# Side-chain changes in a nanobody against an N-acetyltransferase

The starting design was a 126-residue nanobody modelled against UDP-4-amino-4,6-dideoxy-N-acetyl-beta-L-altrosamine N-acetyltransferase.

Target: MVRRWRNHPEVRRWMYTDHEISVEEHKEFVENLKRDKRNFYYLVCSEGKLIGVIYLNKVDLHNRNAYFGIYANPEEKIHGAGLILERSAISLAFEVAGLHTLKLEVIEDNERATNFYKRMGFVEEGRLREFVFKDGRWKDVIVMGMINPASERAL

Starting nanobody: QVQLVETGGGLVQPGGSLRLSCTASGFSFAIHFMNWVRQAPGKGLEWLSGIEGNGNTSYYADSVKGRFTISRDNAKNTLYLQMNSLQPDDTAVYFCAKEKLTPTPGLIFVEPFGYWGQGTQVTVSS

The predicted pose of the binder on its target:
């Protein structure tokens, strides 16, 4: 299934790769997906363009939570791609997967991302002190979260 | 089934105001980003405004910023568009719109305006 859609003419056209994905590369990709039962990711196509990737990490279906991340396609200068990706991830997580809680992590000096998530309804919940080494120094990671407003209590 | 029903359109004079409503059903309204779009005669869809599910953050196209105000009442599953200082160029059919996700293994197709209603006509004429 996954191998066919990556080589599907429409999907391949949007990936903008210089070479076809080899059978071995695709097989390895599929095998890794099958083995990672708590981490999921999706290519996102909108208006005929690949706008980025959504992923859910550390998915816990019992406690109904996950971490999420988005990566916009740097080769597609689509206005509002980050907004579309985040809205789609929230809808996927809260409505399709039925999760109650989403978390994300942002490095402390990424003020643009932090402000973006705050406007979307994420709240700062904690700080992981000196969690990553980058740009010649140890940096904190900000933990942010969002609660599903339409969870089972709203039934 | 996702259903969106727009009301509140009509004929107004230039400089006038109208308030559009969109009643939603068939999905969890409170979690979804909602949009207003319009279609003038002979033109494609034009995005006007959007609002986050919680109602706290709103976005506007430059053409309507300062004149139009989007809002929502999640208890009534209703989206609103307050339109002030209307001009003849605002004549169009107005639709509320919801994002449509079509998930498949490893790939999501997103149509930002994949669901919309029948629309409500707004005519601005002297």
């Amino acid at each position: 299934m996954v191998r066919r859609w990556r080589n599907h003419p429409e999907v391949r056209r949007w990936m903008y790769t210089d070479h076809e994905i080899s059978v071995e590369e695709h097989k390895e990709f599929v095998e890794n997906l099958k083995r990672d039962k708590r981490n999921f990711y999706y290519l996102v196509c909108s208006e005929g363009k690949l706008i980025g990737v959504i992923y859910l990490n550390k998915v816990d279906l019992h406690n109904r939570n996950a971490y999420f991340g988005i990566y916009a396609n740097p080769e597609e200068k689509i206005h509002g791609a980050g907004l579309i990706l985040e809205r789609s991830a929230i809808s996927l997580a809260f409505e399709v997967a039925g999760l109650h809680t989403l978390k994300l992590e942002v490095i402390e000096d990424n003020e643009r991302a932090t402000n973006f998530y705050k406007r979307m309804g994420f709240v700062e919940e904690g700080r992981l002190r000196e969690f990553v080494f980058k740009d010649g120094r140890w940096k904190d990671v900000i933990v942010m979260g969002m609660i599903n407003p339409a969870s089972e209590r709203a039934l | 089934q996702v259903q969106l029903v727009e009301t509140g359109g009509g004929l107004v004079q230039p400089g006038g105001s109208l308030r559009l409503s969109c009643t939603a059903s068939g999905f969890s309204f409170a979690i979804h980003f909602m949009n207003w779009v319009r279609q003038a005669p002979g033109k494609g869809l034009e995005w006007l405004s959007g609002i986050e599910g919680n109602g706290n953050t709103s976005y506007y196209a430059d053409s309507v910023k300062g004149r139009f105000t989007i809002s929502r009442d999640n208890a009534k599953n209703t989206l609103y568009l307050q339109m002030n200082s209307l001009q003849p160029d605002d004549t169009a059919v107005y639709f509320c719109a919801k994002e449509k996700l079509t998930p498949t293994p490893g790939l999501i197709f997103v149509e930002p305006f994949g669901y919309w209603g029948q629309g409500t006509q707004v005519t601005v004429s002297s």

Residues are numbered sequentially along each chain, without an antibody numbering scheme. All structures and binding changes were computed predictions, not measurements.

The nanobody's CDR3 loop lay along a target strand, where Gly106, Ile108 and Val110 made backbone hydrogen bonds with target Leu43 and Cys45. CDR1 rested against the helix bearing target Arg87, Phe94 and Glu95, while CDR2 reached target Arg119 and Met120. This design served as the first lead.

## F33D

F33D, in CDR1, was predicted to bind far worse than the start. Phe33 had packed against target Arg87, and the mutant could not be placed reliably. Although aspartate can pair with arginine, its charge apparently could not replace a broad aromatic surface.

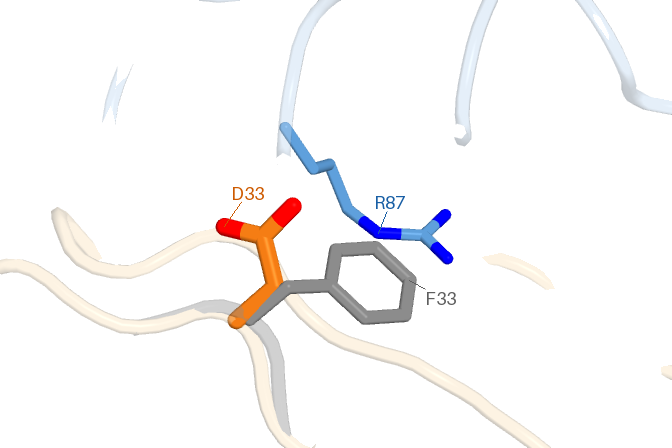
F33D overlaid on the lead's pose near target Arg87, with the old side chain gray, the new one orange and target residues blue. In every panel, a dashed line is a polar contact in that particular model; only those that persist from model to model count as bonds in the text.

## I108Y

The CDR3 mutation I108Y was computed to be strongly unfavorable. Ile108 had nestled against target Tyr42 and Leu92 while its backbone paired with the strand. No dependable pose emerged with tyrosine, whose larger ring may have crowded that pairing.

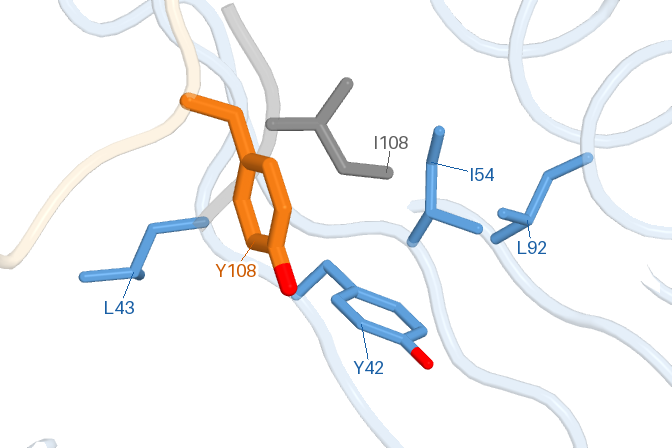
I108Y overlaid on the lead's pose, with target Tyr42, Leu43, Ile54 and Leu92.

## I31S

In CDR1, I31S was predicted to be very harmful. Isoleucine had touched target Phe94, Glu95, Pro149 and Ala150, a mostly nonpolar patch. The mutant's placement was uncertain, but small, polar serine probably covered this surface poorly.

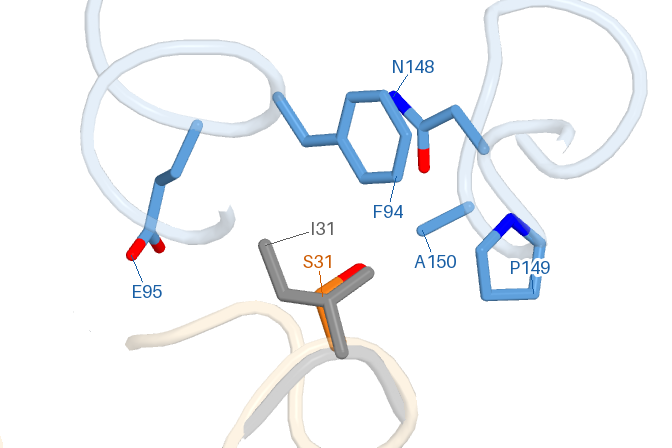
I31S superimposed on the lead's pose near target Phe94, Glu95, Pro149 and Ala150.

## E99F

Predicted binding fell steeply with E99F. Glu99 in CDR3 had formed a hydrogen bond with target Ser88, and the mutant lacked a convincing pose. Phenylalanine cannot make that bond and adds bulk, either of which could have mattered.

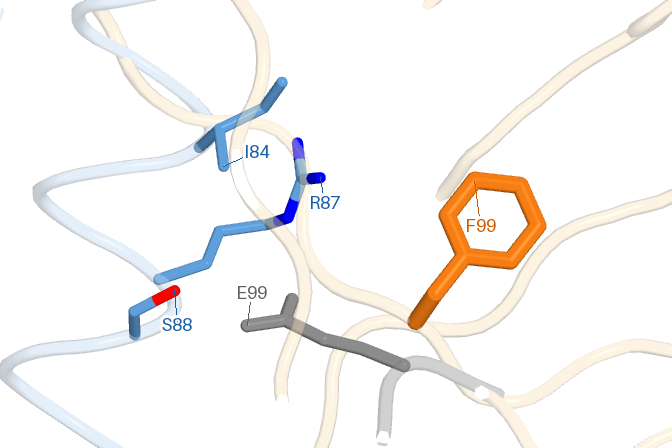
E99F overlaid on the lead's pose beside target Ile84, Arg87 and Ser88.

## I31V

I31V was predicted to bind worse than the current lead, still the starting design. Valine keeps isoleucine's branched, nonpolar character but offers one less carbon to the patch around target Phe94 and Pro149. Its pose was uncertain, yet the milder penalty than with serine suggested that both hydrophobicity and reach counted.

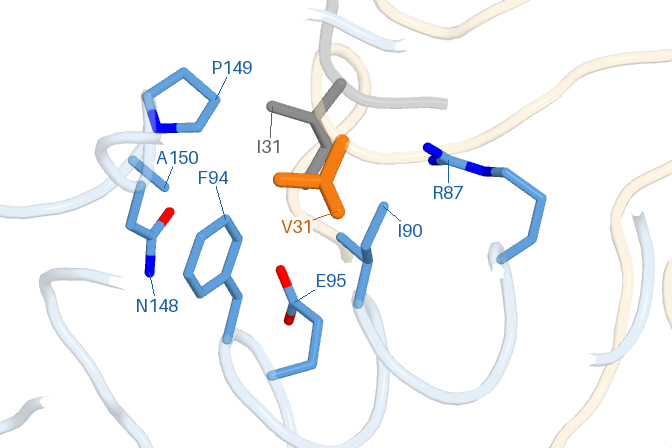
I31V amid target residues including Ile90, Phe94, Glu95 and Pro149.

## T104L

T104L was computed to be highly unfavorable. Thr104 in CDR3 had only grazed target Tyr42, and the mutant had no trustworthy placement. So faint a contact did not explain the loss.

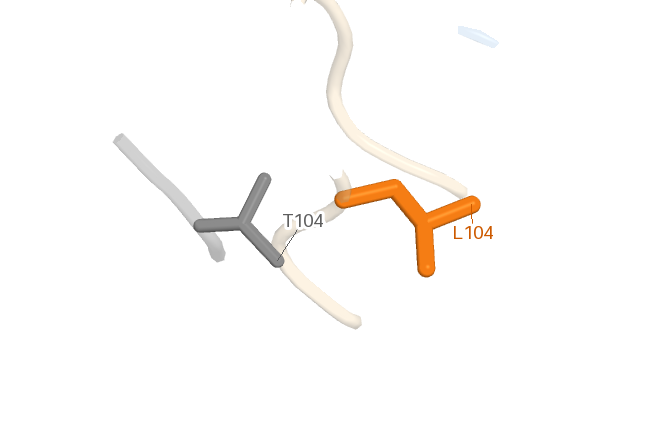
T104L overlaid on the lead's pose, with no target residue near enough to draw.

## F33G

The F33G mutant was predicted to bind much worse. Glycine removed the side chain that had rested on target Arg87, and the complex became uncertain. Since aspartate had also fared badly, losing the ring was the likeliest shared cause.

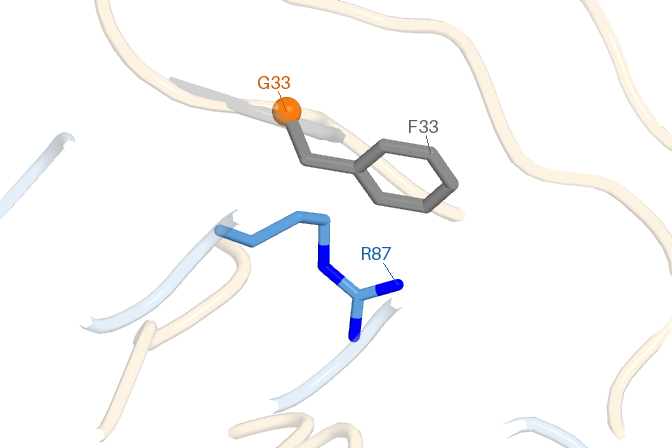
F33G superimposed on the lead's pose next to target Arg87.

## L101N

L101N, in CDR3, was predicted to be harmful. Leu101 had packed against target Ser88. Asparagine is similar in size but polar, so the site may prefer a nonpolar group, though no reliable pose was available to support this.

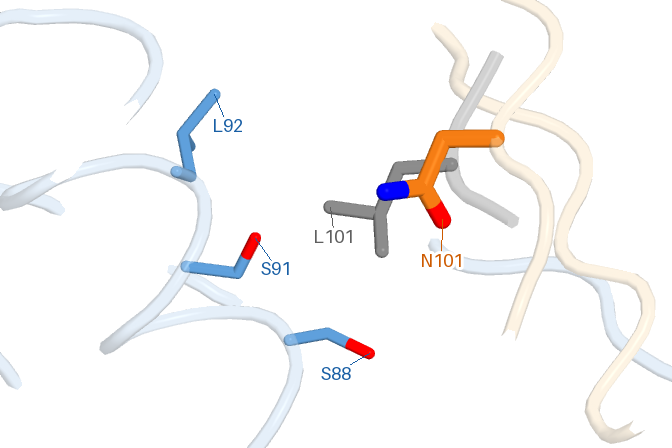
L101N overlaid on the lead's pose, with target Ser88, Ser91 and Leu92.

## E52S

The CDR2 mutant E52S was predicted to bind far better and became the current lead. Serine packed against target Met120, as glutamate had. Elsewhere, binder Phe33 gained contact with target Leu83, and binder Leu101 and Pro103 with target Leu92. Binder Ser28 lost its backbone hydrogen bond to target Glu95, and binder Thr57 its packing against target Arg119.

Removing a long, charged side chain beside methionine may have let the nanobody settle more snugly. All subsequent mutants carried E52S.

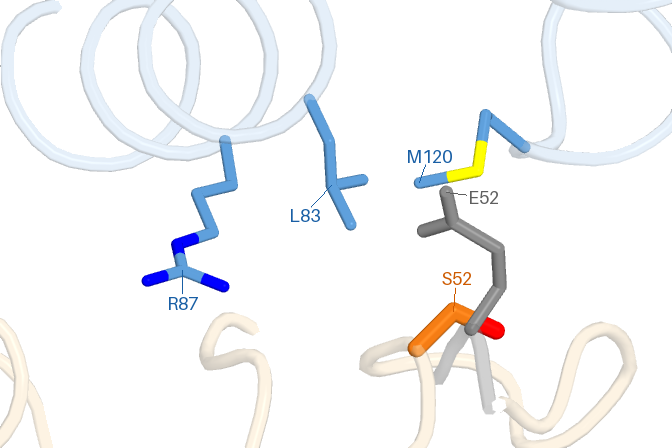
E52S with target Leu83, Arg87 and Met120.

## P105R

P105R was predicted to be harmless but no improvement, and was not kept. Pro105 in CDR3 had packed against target Glu28 and Phe29. Arginine formed a salt bridge with Glu28 but also approached the like charge of target Arg35.

Binder His32 gained a hydrogen bond to target Ser91, while binder Glu99 lost its bond to target Ser88 and binder Thr104 its contact with target Glu25. These changes plausibly cancelled out.

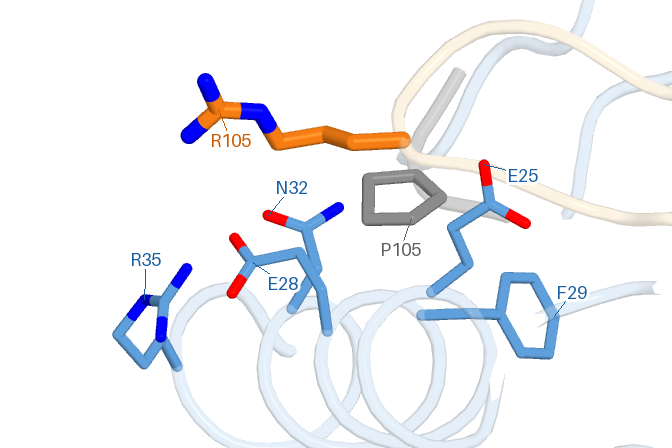
P105R among target Glu25, Glu28, Phe29, Asn32 and Arg35.

## Y59T

Computed binding was essentially unchanged by Y59T, so the current lead stayed. Tyr59 in CDR2 had leaned on target Leu83, which threonine scarcely reached. Contacts from binder Pro103 to target Leu92 and binder Thr104 to target Glu25 also disappeared. This aromatic ring thus seemed dispensable.

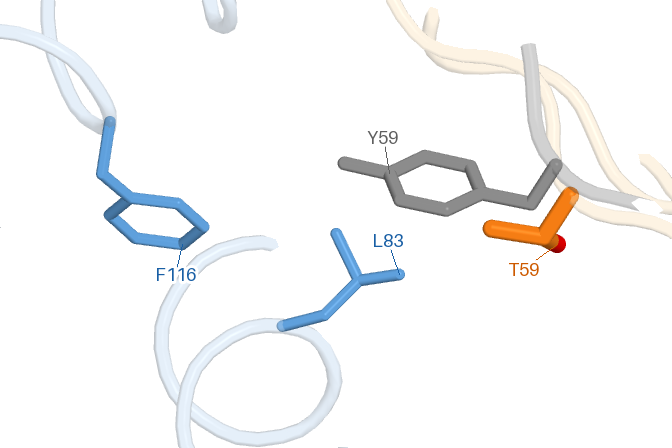
Y59T beside target Leu83 and Phe116.

## S28D

S28D was computed to be very unfavorable. In the current lead, Ser28 of CDR1 only brushed target Glu95 and Ala150. The mutant could not be positioned with confidence, but repulsion between the new aspartate and Glu95 was a plausible cause.

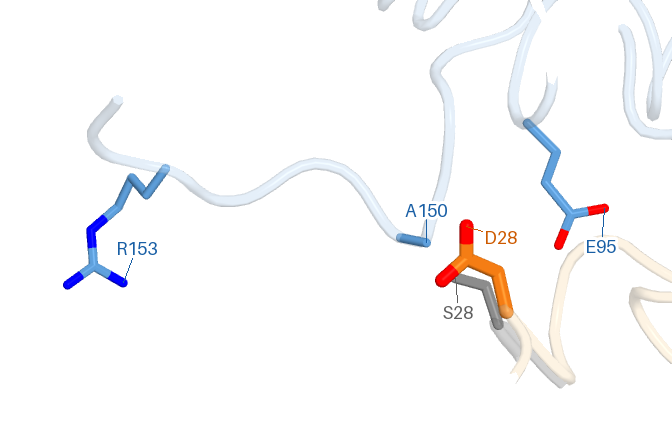
S28D near target Glu95, Ala150 and Arg153.

## L101P

With L101P, the nanobody was predicted to bind far worse. Leu101 by now contacted target Ser88, Ser91 and Leu92, and proline yielded no credible pose. Like asparagine, it probably sacrificed leucine's packing, and it may also have distorted the CDR3 backbone.

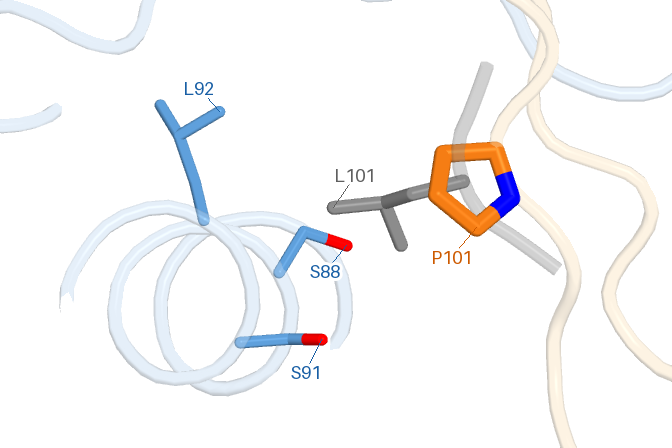
L101P overlaid on the lead's pose against target Ser88, Ser91 and Leu92.

## F109I

F109I was predicted to be helpful and joined E52S in the current lead. Phe109 in CDR3 had touched target Ile21 and Cys45, whereas isoleucine kept only Ile21. Binder Leu107 picked up contact with Cys45, and binder His32 gained a hydrogen bond to target Ser91. Beta-branched isoleucine favors extended backbones, which may have suited this strand-pairing segment.

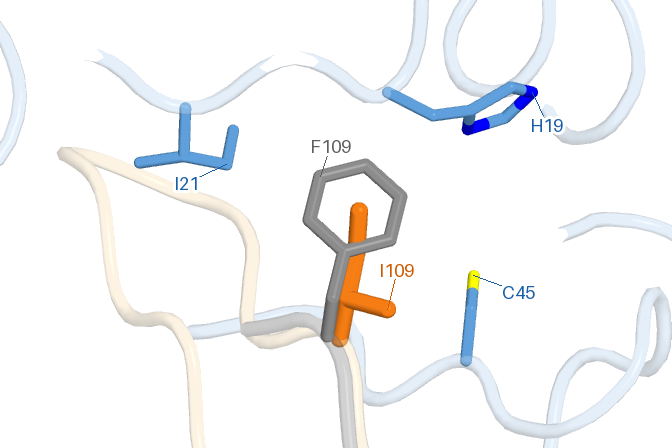
F109I with target His19, Ile21 and Cys45.

## P103W

P103W was computed to be unfavorable and was dropped. Pro103 in CDR3 had fitted among target His26, Phe29, Leu92 and Val96, of which tryptophan retained only Val96. Binder Ile108 gained contact with target Ile54, but binder Ile31 left target Ala150, and the hydrogen bonds to target Ser91 and Ser88 were lost. The bulky indole probably fitted poorly and shifted neighboring loops.

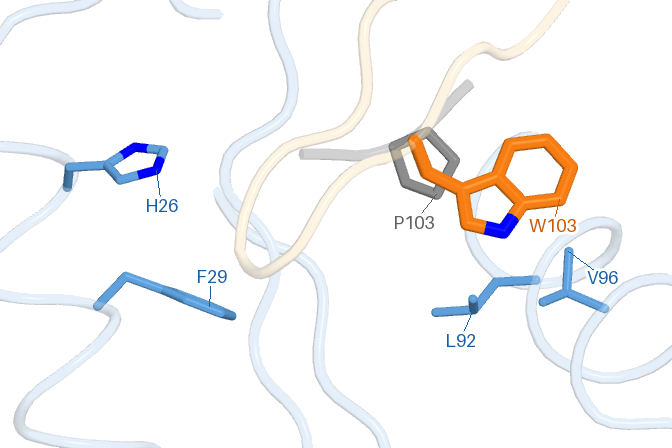
P103W among target His26, Phe29, Leu92 and Val96.

## E52S+F109I

The best design overall was E52S+F109I. It was predicted to bind far better than the start, with moderate confidence in the modelled interface.

Its sequence: QVQLVETGGGLVQPGGSLRLSCTASGFSFAIHFMNWVRQAPGKGLEWLSGISGNGNTSYYADSVKGRFTISRDNAKNTLYLQMNSLQPDDTAVYFCAKEKLTPTPGLIIVEPFGYWGQGTQVTVSS

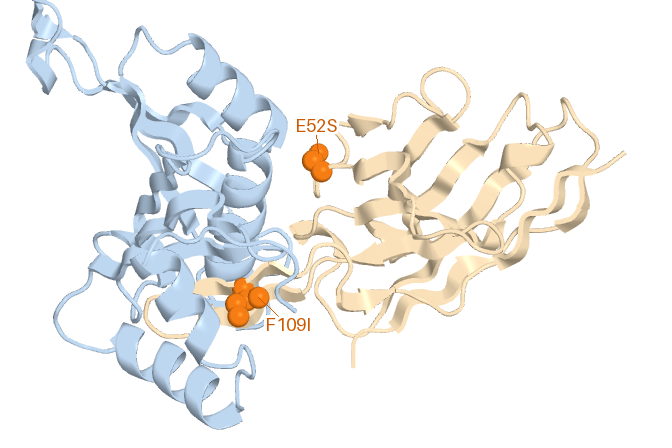
The whole complex, with the target pale blue, the nanobody pale orange and the E52S+F109I side chains as orange spheres.

## What the predictions favored

The predictions favored a CDR3 whose Gly106, Ile108 and Val110 paired with the backbone of target Leu43 and Cys45. Isoleucine was preferred to the aromatic alternative at both binder positions 108 and 109.

Around the target helix spanning Leu83 to Val96, they favored the binder's nonpolar Ile31 and Leu101, aromatic Phe33 and compact Pro103. Binder His32 hydrogen-bonded to target Ser91 and Glu95, while binder Glu99 bonded to target Ser88 and formed a salt bridge with target Arg87. At binder position 52, beside target Met120, small, neutral serine was much preferred to glutamate. Binder positions 59 and 105 each tolerated the one substitution tried.

In the binder, the predictions argued against shrinking residue 31 or 33, putting asparagine or proline at 101, introducing aromatic bulk at 99, 103 or 108, and placing leucine at 104 or aspartate at 28.